Nanobody design against an SseB N-terminal domain protein

The chemical problem at this site was to cover a patch of aromatic and aliphatic side chains, carried mostly on β-strands, while accommodating the charged groups around its rim. The target was an SseB protein N-terminal domain-containing protein from a marine sediment metagenome, and the binder was a nanobody. The structures and outcomes described here were all computed, with no affinity measurements behind them.

Target sequence: MFSDAPELSKEDKINILSGFLPDPKHLLTITPATGFYAKFKDKQEKEVYIPLVAWAFLKNGDMYPLLYKHDNRSHFIAFAIDGFMAIVHVDDLPDEEEEEEYKTK

Starting nanobody: EVQLQASGGGLVQPGGSLRLSCAASGITNSSQFMSWYRQAPGKQREVVATILYGDTTIYQDSVEGRFTISRDMAKNTVYLQMNSLKPEDTAVYFCNARDVSRNFEQYWGQGTQVTVSS

Backbone model:
């Protein structure tokens, strides 16, 4: 079924999981995830926020948050990537130090 | 604590309409996704419609064009408008909330029976 290699890297495992998502018979839809971010902790223990590119919805009701990784030119399920902490909405992100009226638009 | 209260089920003739309501408490807007599921006797529970933050909607193929999911943010209530009902829509309907910020934790309301029969 899978075209996976025997020696799977961490990203290969993510690709295998994403492989279940692209199968048309199980996939209901892929929709925009505007306003949502994946929160990560990097190797220096800094918190990093990466915008989601989409949600994948399966016909059984399961949903998965997707990121695009430019290095691999592919989509990945966010919570399968090292350092993943949570999904966060833009309303819950840290604000910039300055709050200007134009920022409310 | 999350609580969901569904209502609006009933008996209706084919071609008729019903509107289901699901009042929610204890859920924050930024992390809640709301869905309607249904289950007919002897069958698996299936997702019918989902509404995301920002009001993006998703429908099961068999109901698209006939059912409309909507949300009133002020009342924290989700609706399912069901038009052009068919006998195949007969099922117990459940509302569901999913908190994506808490490992996609799910909360379920009690079911409401919808029966489509002559």
């Amino acid at each position: 079924m899978f075209s996976d290699a025997p020696e799977l890297s961490k990203e290969d495992k993510i690709n295998i999981l994403s492989g279940f998502l692209p199968d048309p018979k199980h996939l209901l839809t892929i929709t925009p995830a505007t306003g949502f971010y994946a929160k990560f902790k990097d190797k220096q223990e800094k918190e990093v926020y990466i915008p989601l590119v989409a949600w994948a919805f399966l016909k059984n009701g399961d949903m998965y948050p997707l990121l695009y990784k430019h290095d691999n030119r592919s989509h990945f399920i966010a919570f399968a990537i090292d350092g993943f902490m949570a999904i966060v909405h833009v309303d819950d992100l840290p604000d910039e130090e300055e709050e200007e009226e134009y920022k409310t638009k | 604590e999350v609580q969901l209260q569904a209502s609006g089920g009933g008996l209706v003739q084919p071609g008729g309409s019903l509107r289901l309501s699901c009042a929610a408490s204890g859920i924050t807007n930024s992390s809640q996704f709301m869905s309607w599921y249904r289950q007919a006797p002897g069958k698996q529970r299936e997702v019918v419609a989902t509404i995301l933050y920002g009001d993006t909607t998703i429908y099961q193929d068999s109901v698209e064009g006939r059912f409309t999911i909507s949300r009133d943010m002020a009342k924290n209530t989700v609706y399912l408008q069901m038009n052009s009902l068919k006998p195949e829509d007969t099922a117990v309907y459940f509302c569901n909330a999913r908190d994506v910020s808490r490992n996609f934790e799910q909360y379920w309301g009690q079911g409401t029976q919808v029966t489509v029969s002559s």

Residues are numbered sequentially along each chain, not by an antibody scheme. In the starting model, the binder's F33, V100 and F104 gathered around the target's W55 and M63. Its L52 and I58 lay against the target's F57, while S30 and Y53 hydrogen-bonded to the target's D92 and D91, respectively. Each round made one or more swaps in the parent sequence, meaning the best nanobody so far.

Round 1 made I58N/R98Q. In CDR2, I58 had rested on the target's L28, T29, T31 and F57; in CDR3, R98 had lain against target M63 and hydrogen-bonded to the backbone of target G61. Of the two sequences, the parent was predicted to be by far the better binder. The variant had no reliable placement on the target. Losing either the hydrophobic contact or arginine's reach could have been responsible.

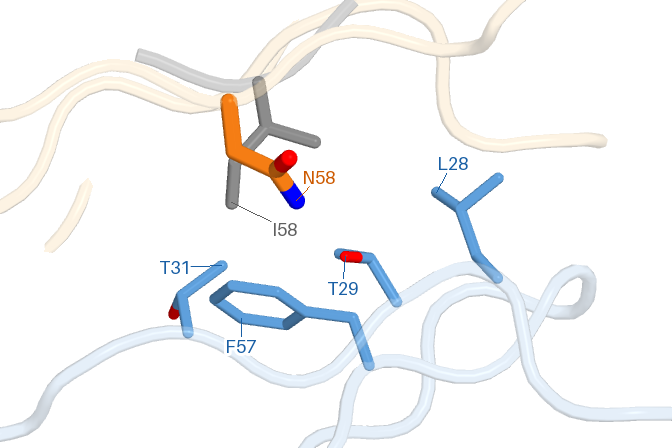
The I58N swap beside target L28, T29, T31 and F57, with the old side chain gray, the new one orange and target residues blue. Only one of the repeated predictions is pictured each time, with dashes for its possible hydrogen bonds; the text goes by what most predictions agree on, which may be fewer bonds.

Round 2 made Y59I in CDR2, where the tyrosine had only grazed target L28. The prediction marked this as probably a better binder, and it became the parent. Isoleucine also only grazed L28. Elsewhere, binder Q60 gained a hydrogen bond to the backbone of target K59, and binder Y53 lost its bond to target D91. The benefit may have been indirect, since the local contacts did not explain it.

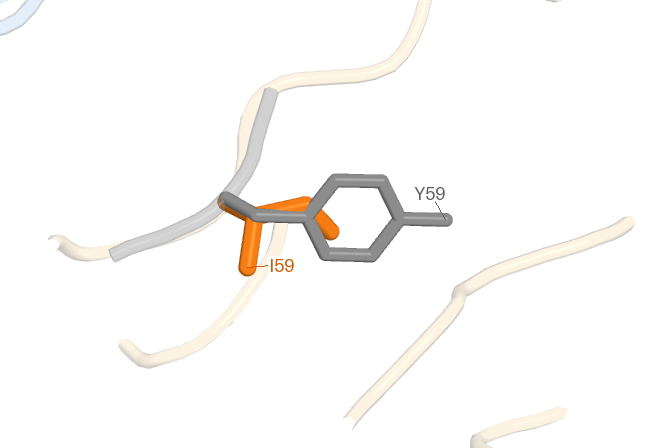
The Y59I swap, with no target residue near enough to be drawn.

Round 3 made I58L, changing the side chain that covered target L28, T29, T31 and F57. In the model, this binder fell far short of the parent and found no dependable pose. Leucine is as large and as greasy as isoleucine but branches one carbon farther out, so shape probably mattered here.

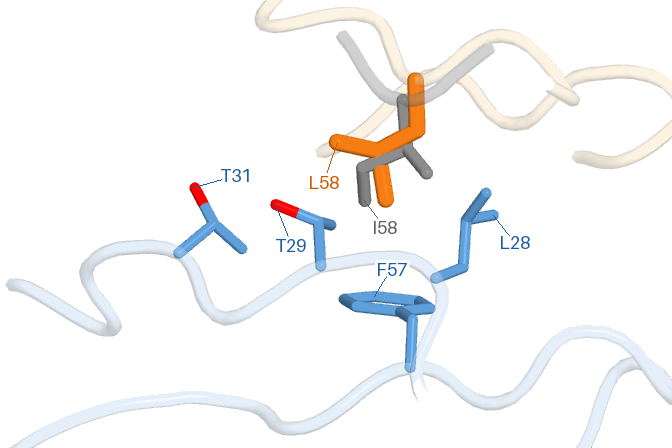
The I58L swap near target L28, T29, T31 and F57.

Round 4 made V100Y in CDR3, where valine had touched target F36, W55, M63 and I87. The better predicted binder of the pair was the parent. Tyrosine kept F36 and I87 but lost W55 and M63, suggesting that the ring could not settle where the compact valine had.

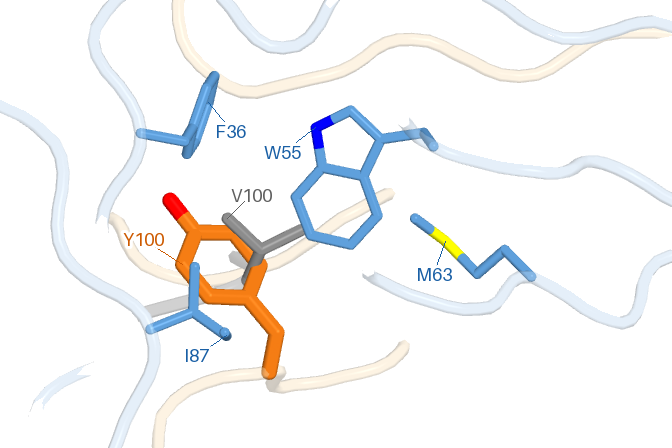
The V100Y swap among target F36, W55, M63 and I87.

Round 5 made N29K/F33Y in CDR1. N29 had brushed target D92, and F33 had sat against target F36, W55 and M63. The computed verdict was a probably much worse binder, with no settled pose. A hydroxyl may have been costly in that hydrophobic cluster, although the lysine could also have contributed.

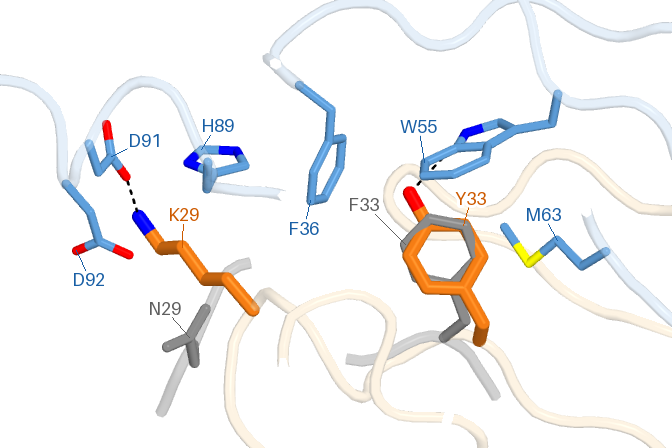
The N29K/F33Y swaps with target F36, W55, M63, H89, D91 and D92.

Round 6 made F33Y/T56I, altering the ring against target F36, W55 and M63 and a CDR2 threonine resting on target T31. This binder was predicted to underperform the parent badly and could not be placed with confidence. The repeat cast more suspicion on F33Y without isolating it.

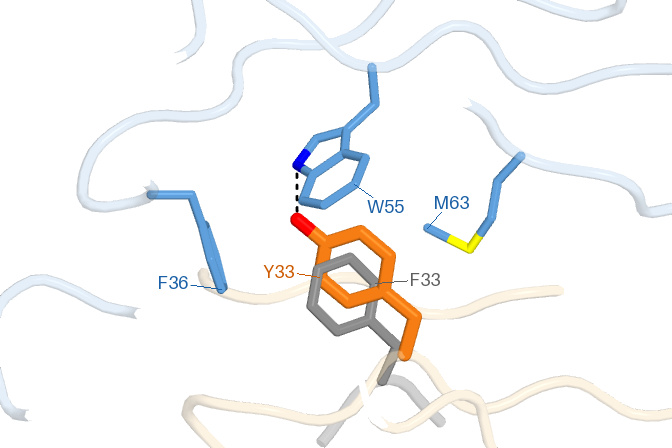
The F33Y swap beside target F36, W55 and M63.

Round 7 made I58Y at the contact with target L28, T29, T31 and F57. Between parent and variant, the prediction strongly favored the parent. No credible complex emerged, perhaps because an aromatic ring was too bulky for this spot.

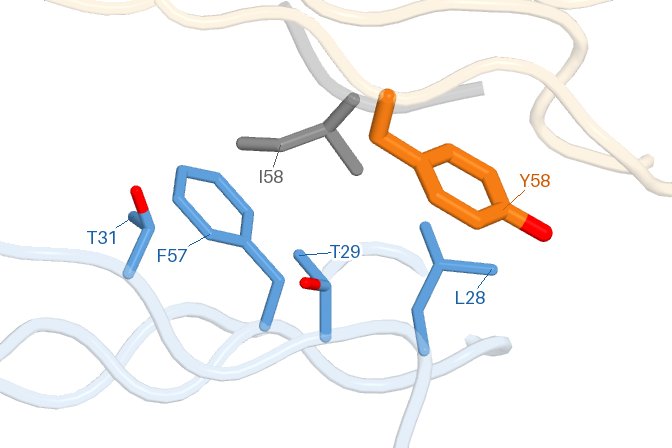
The I58Y swap near target L28, T29, T31 and F57.

Round 8 made N29V/I58F. N29 had been at the fringe of target D92, and I58 against target L28, T29, T31 and F57. The variant was modelled as probably a far weaker binder, and its pose was uncertain. Phenylalanine lacks tyrosine's hydroxyl, so bulk at 58 again seemed a likely cause, though N29V was not tested separately.

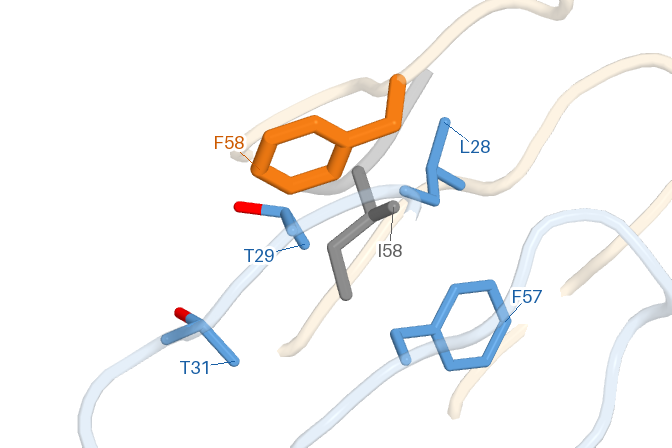
The I58F swap near target L28, T29, T31 and F57.

Round 9 made V100A, shortening the side chain that met target F36, W55, M63 and I87. Its predicted binding fell far below the parent's, with no reliable pose. Alanine probably left empty the space that valine had filled and tyrosine had fitted poorly.

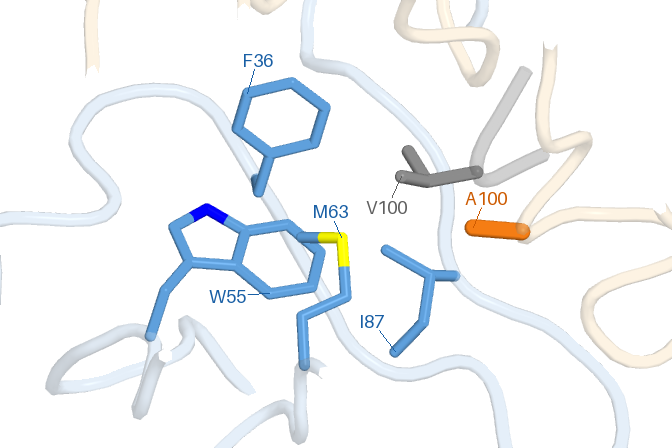
The V100A swap among target F36, W55, M63 and I87.

Round 10 made R98F/V100I. R98 had leaned on target M63, and V100 on target F36, W55, M63 and I87. Of the two designs, the parent was expected to bind much better. The variant had no convincing placement. Both swaps added hydrophobic bulk near M63 and may have crowded it.

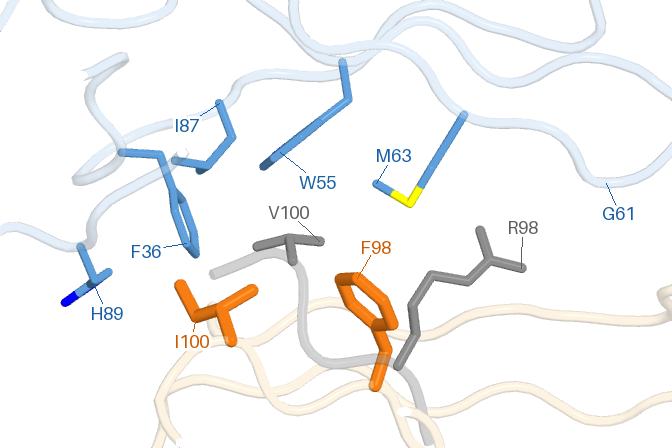
The R98F/V100I variant laid onto the parent's pose, with target F36, W55, G61, M63, I87 and H89.

Round 11 made R98K/S101P in CDR3, where R98 had contacted target M63 and S101 had skimmed target I87. The prediction labelled it probably a much poorer binder, and its pose was unresolved. Lysine kept the charge but not the flat guanidinium group, and proline restricts the backbone; either might have disturbed the loop.

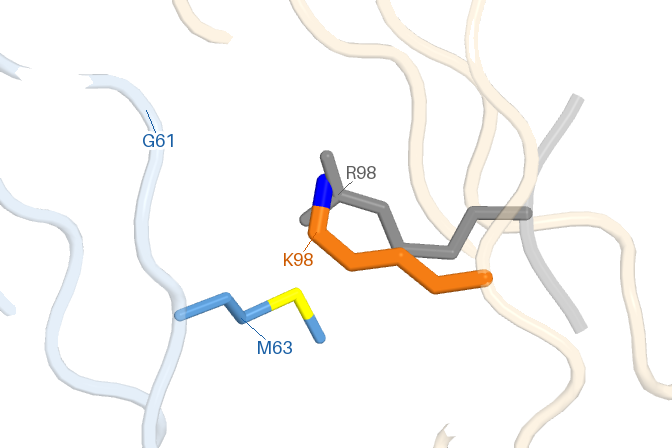
The R98K swap beside target G61 and M63.

Round 12 made I58F/F104Y. I58 had covered target L28, T29, T31 and F57, and F104 in CDR3 had lain on target W55, M63, P65 and I87. The binder bearing both swaps greatly underperformed the parent in the model and lacked a trustworthy pose. With a ring again at 58, little could be concluded about F104Y.

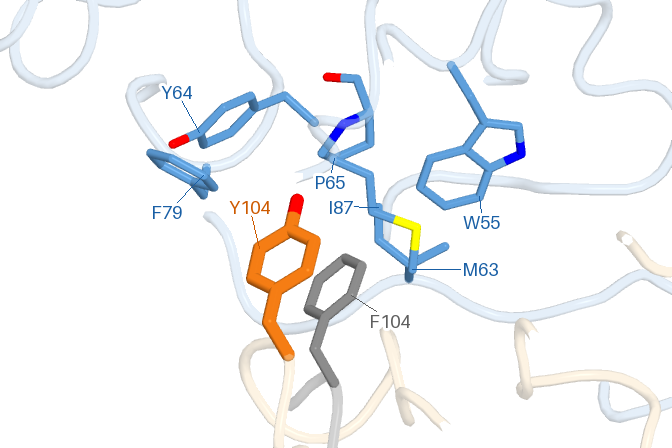
The F104Y swap with target W55, M63, Y64, P65, F79 and I87.

Round 13 made S31G/I58V. In CDR1, S31 had lightly touched target F36, H89 and D92, while I58 had rested on target L28, T29, T31 and F57. The better predicted binder was the variant, which became the parent. G31 still grazed F36 and D92, V58 kept its neighbors except T31, and binder Y53 regained its hydrogen bond to target D91. Valine shares isoleucine's branch at the β-carbon, which may explain why it was tolerated. The gain could have come from either swap.

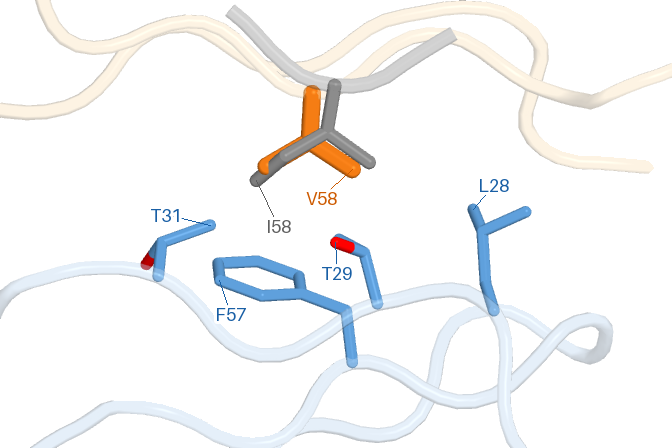
The I58V swap near target L28, T29, T31 and F57.

Round 14 made F33L/R98Q. F33 had contacted target F36, W55 and M63, and R98 had touched target M63 and bonded to the backbone of target G61. This was predicted to be probably a far worse binder, with no clear pose. Losing the aromatic face, the arginine or both may have undermined the center of the interface.

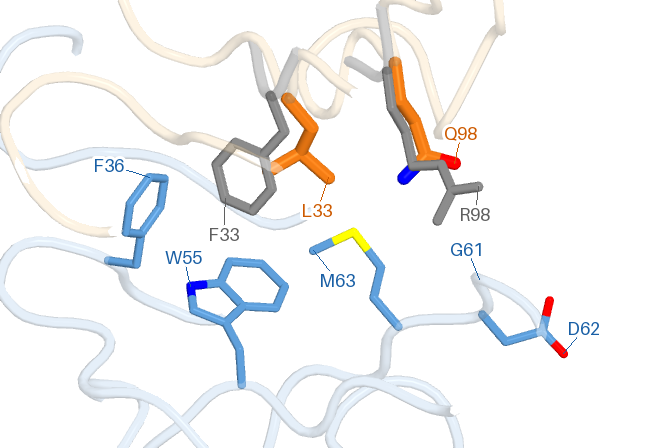
The F33L/R98Q variant laid onto the parent's pose, with target F36, W55, G61, D62 and M63.

Round 15 made Q32V/L52T. Q32 in CDR1 had made no steady target contact, and L52 in CDR2 had pressed on target W55 and F57. This binder was predicted to outperform the parent and replaced it. V32 still had no steady contact, and T52 only brushed F57. Binder F33 now reached target F57, while binder R98 lost its bond to the backbone of target G61. The smaller residue at 52 may have made room for F33, but neither swap was tested alone.

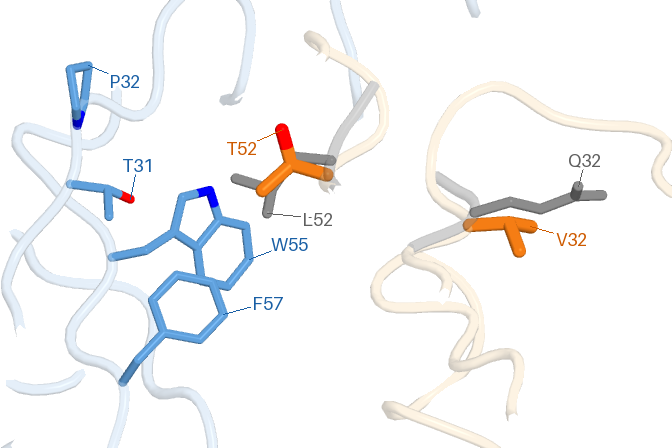
The Q32V/L52T swaps with target T31, P32, W55 and F57.

Round 16 made F33P/R98Y. F33 had spanned target F36, W55, F57 and M63, with R98 also on M63. Of the two sequences, the parent had much the stronger predicted binding. The variant could not be reliably positioned. Proline could hardly have covered the same surface, though tyrosine at 98 may have shared the blame.

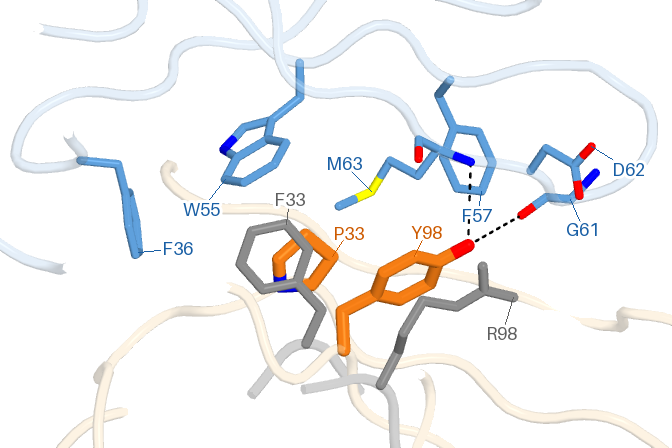
The F33P/R98Y swaps with target F36, W55, F57, G61, D62 and M63.

Round 17 made S30D/I59V. In CDR1, S30 had touched target H89 and hydrogen-bonded to target D92 through both side chain and backbone; I59 had grazed target L28. The model indicated a probably much weaker binder, without a firm pose. Repulsion between the new aspartate and target D91 and D92 was a plausible cause, though I59V came with it.

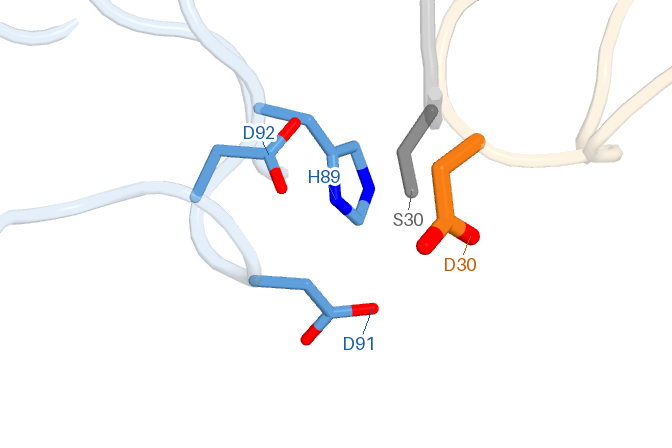
The S30D swap beside target H89, D91 and D92.

Round 18 made S30N/V100Q. S30 had engaged target H89 and D92, and V100 had rested on target W55 and I87. The variant was computed to perform far worse than the parent and gave no dependable complex. Asparagine may have spoiled serine's hydrogen-bond geometry, and glutamine brought a polar amide to a hydrophobic spot.

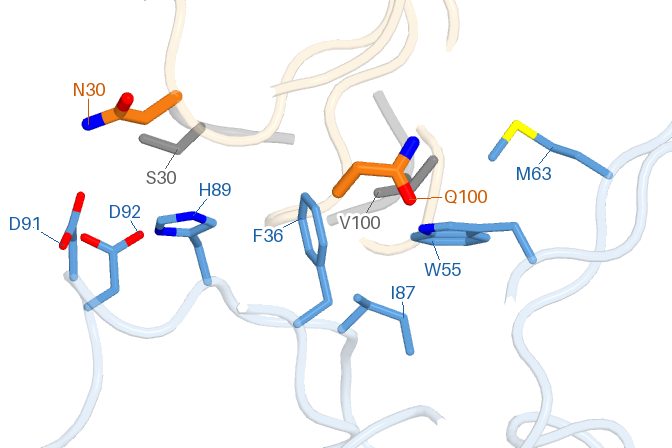
The S30N/V100Q swaps with target F36, W55, M63, I87, H89, D91 and D92.

Round 19 made V58L/F104Y. V58 had touched target L28, T29 and F57, and F104 had touched target W55, M63, P65, F79 and I87. The parent was by a wide margin the better predicted binder, and the variant's pose was undetermined. Leucine at 58 had already fared badly alone, so the effect of F104Y remained unknown.

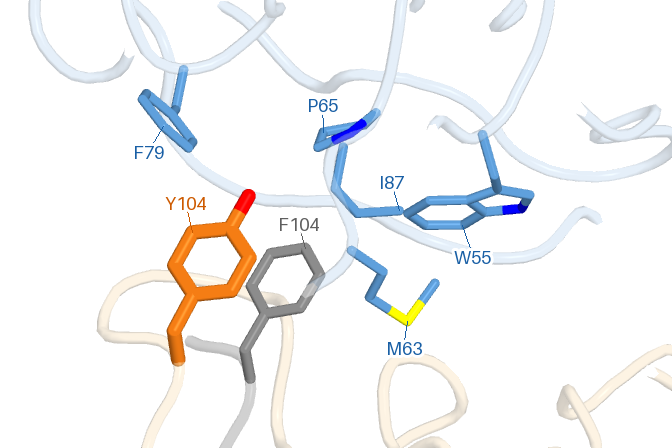
The F104Y swap among target W55, M63, P65, F79 and I87.

The best design overall came from round 15 and carried S31G/Q32V/L52T/I58V/Y59I. It was predicted to bind far better than the starting nanobody, with a confidently modelled interface.

Final nanobody: EVQLQASGGGLVQPGGSLRLSCAASGITNSGVFMSWYRQAPGKQREVVATITYGDTTVIQDSVEGRFTISRDMAKNTVYLQMNSLKPEDTAVYFCNARDVSRNFEQYWGQGTQVTVSS

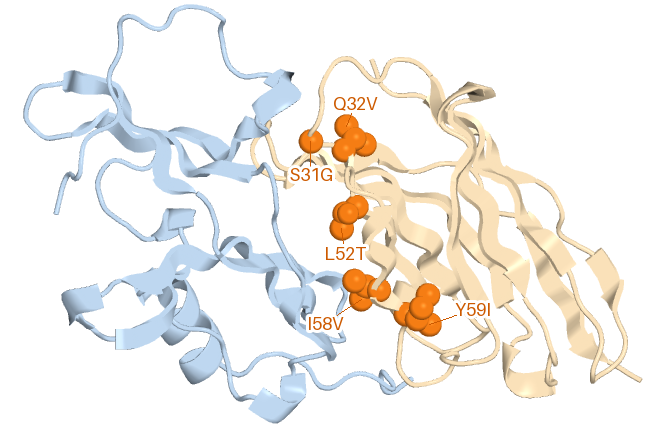
The final complex, with the target pale blue, the binder pale orange and side chains that differ from the start as orange spheres.

The predictions favored a closely fitted hydrophobic center over the target's F36, W55, F57, M63 and I87, carried by the binder's F33, V100 and F104. Position 100 favored valine over both alanine and tyrosine. Position 58, facing target L28, T29 and F57, favored a β-branched aliphatic residue, valine or isoleucine. The phenylalanines at 33 and 104 and the arginine at 98 appeared worth keeping, although they were only ever changed alongside other residues. Away from the center, isoleucine was favored over tyrosine at 59, and G31, V32 and T52 were favored as members of paired swaps.

At the rim, the favored model matched polar groups: binder S30 with target D92, binder Y53 with target D91, and binder Q60 with the backbone of target K59. Salt bridges joined binder K43 to target D4 and binder D61 to target K59, though neither was tested by a swap. The predictions argued most directly against leucine or an aromatic ring at 58 and against alanine or tyrosine at 100. Less certainly, they argued against polar groups in the hydrophobic center and against a negative charge at binder position 30, next to the target's aspartates.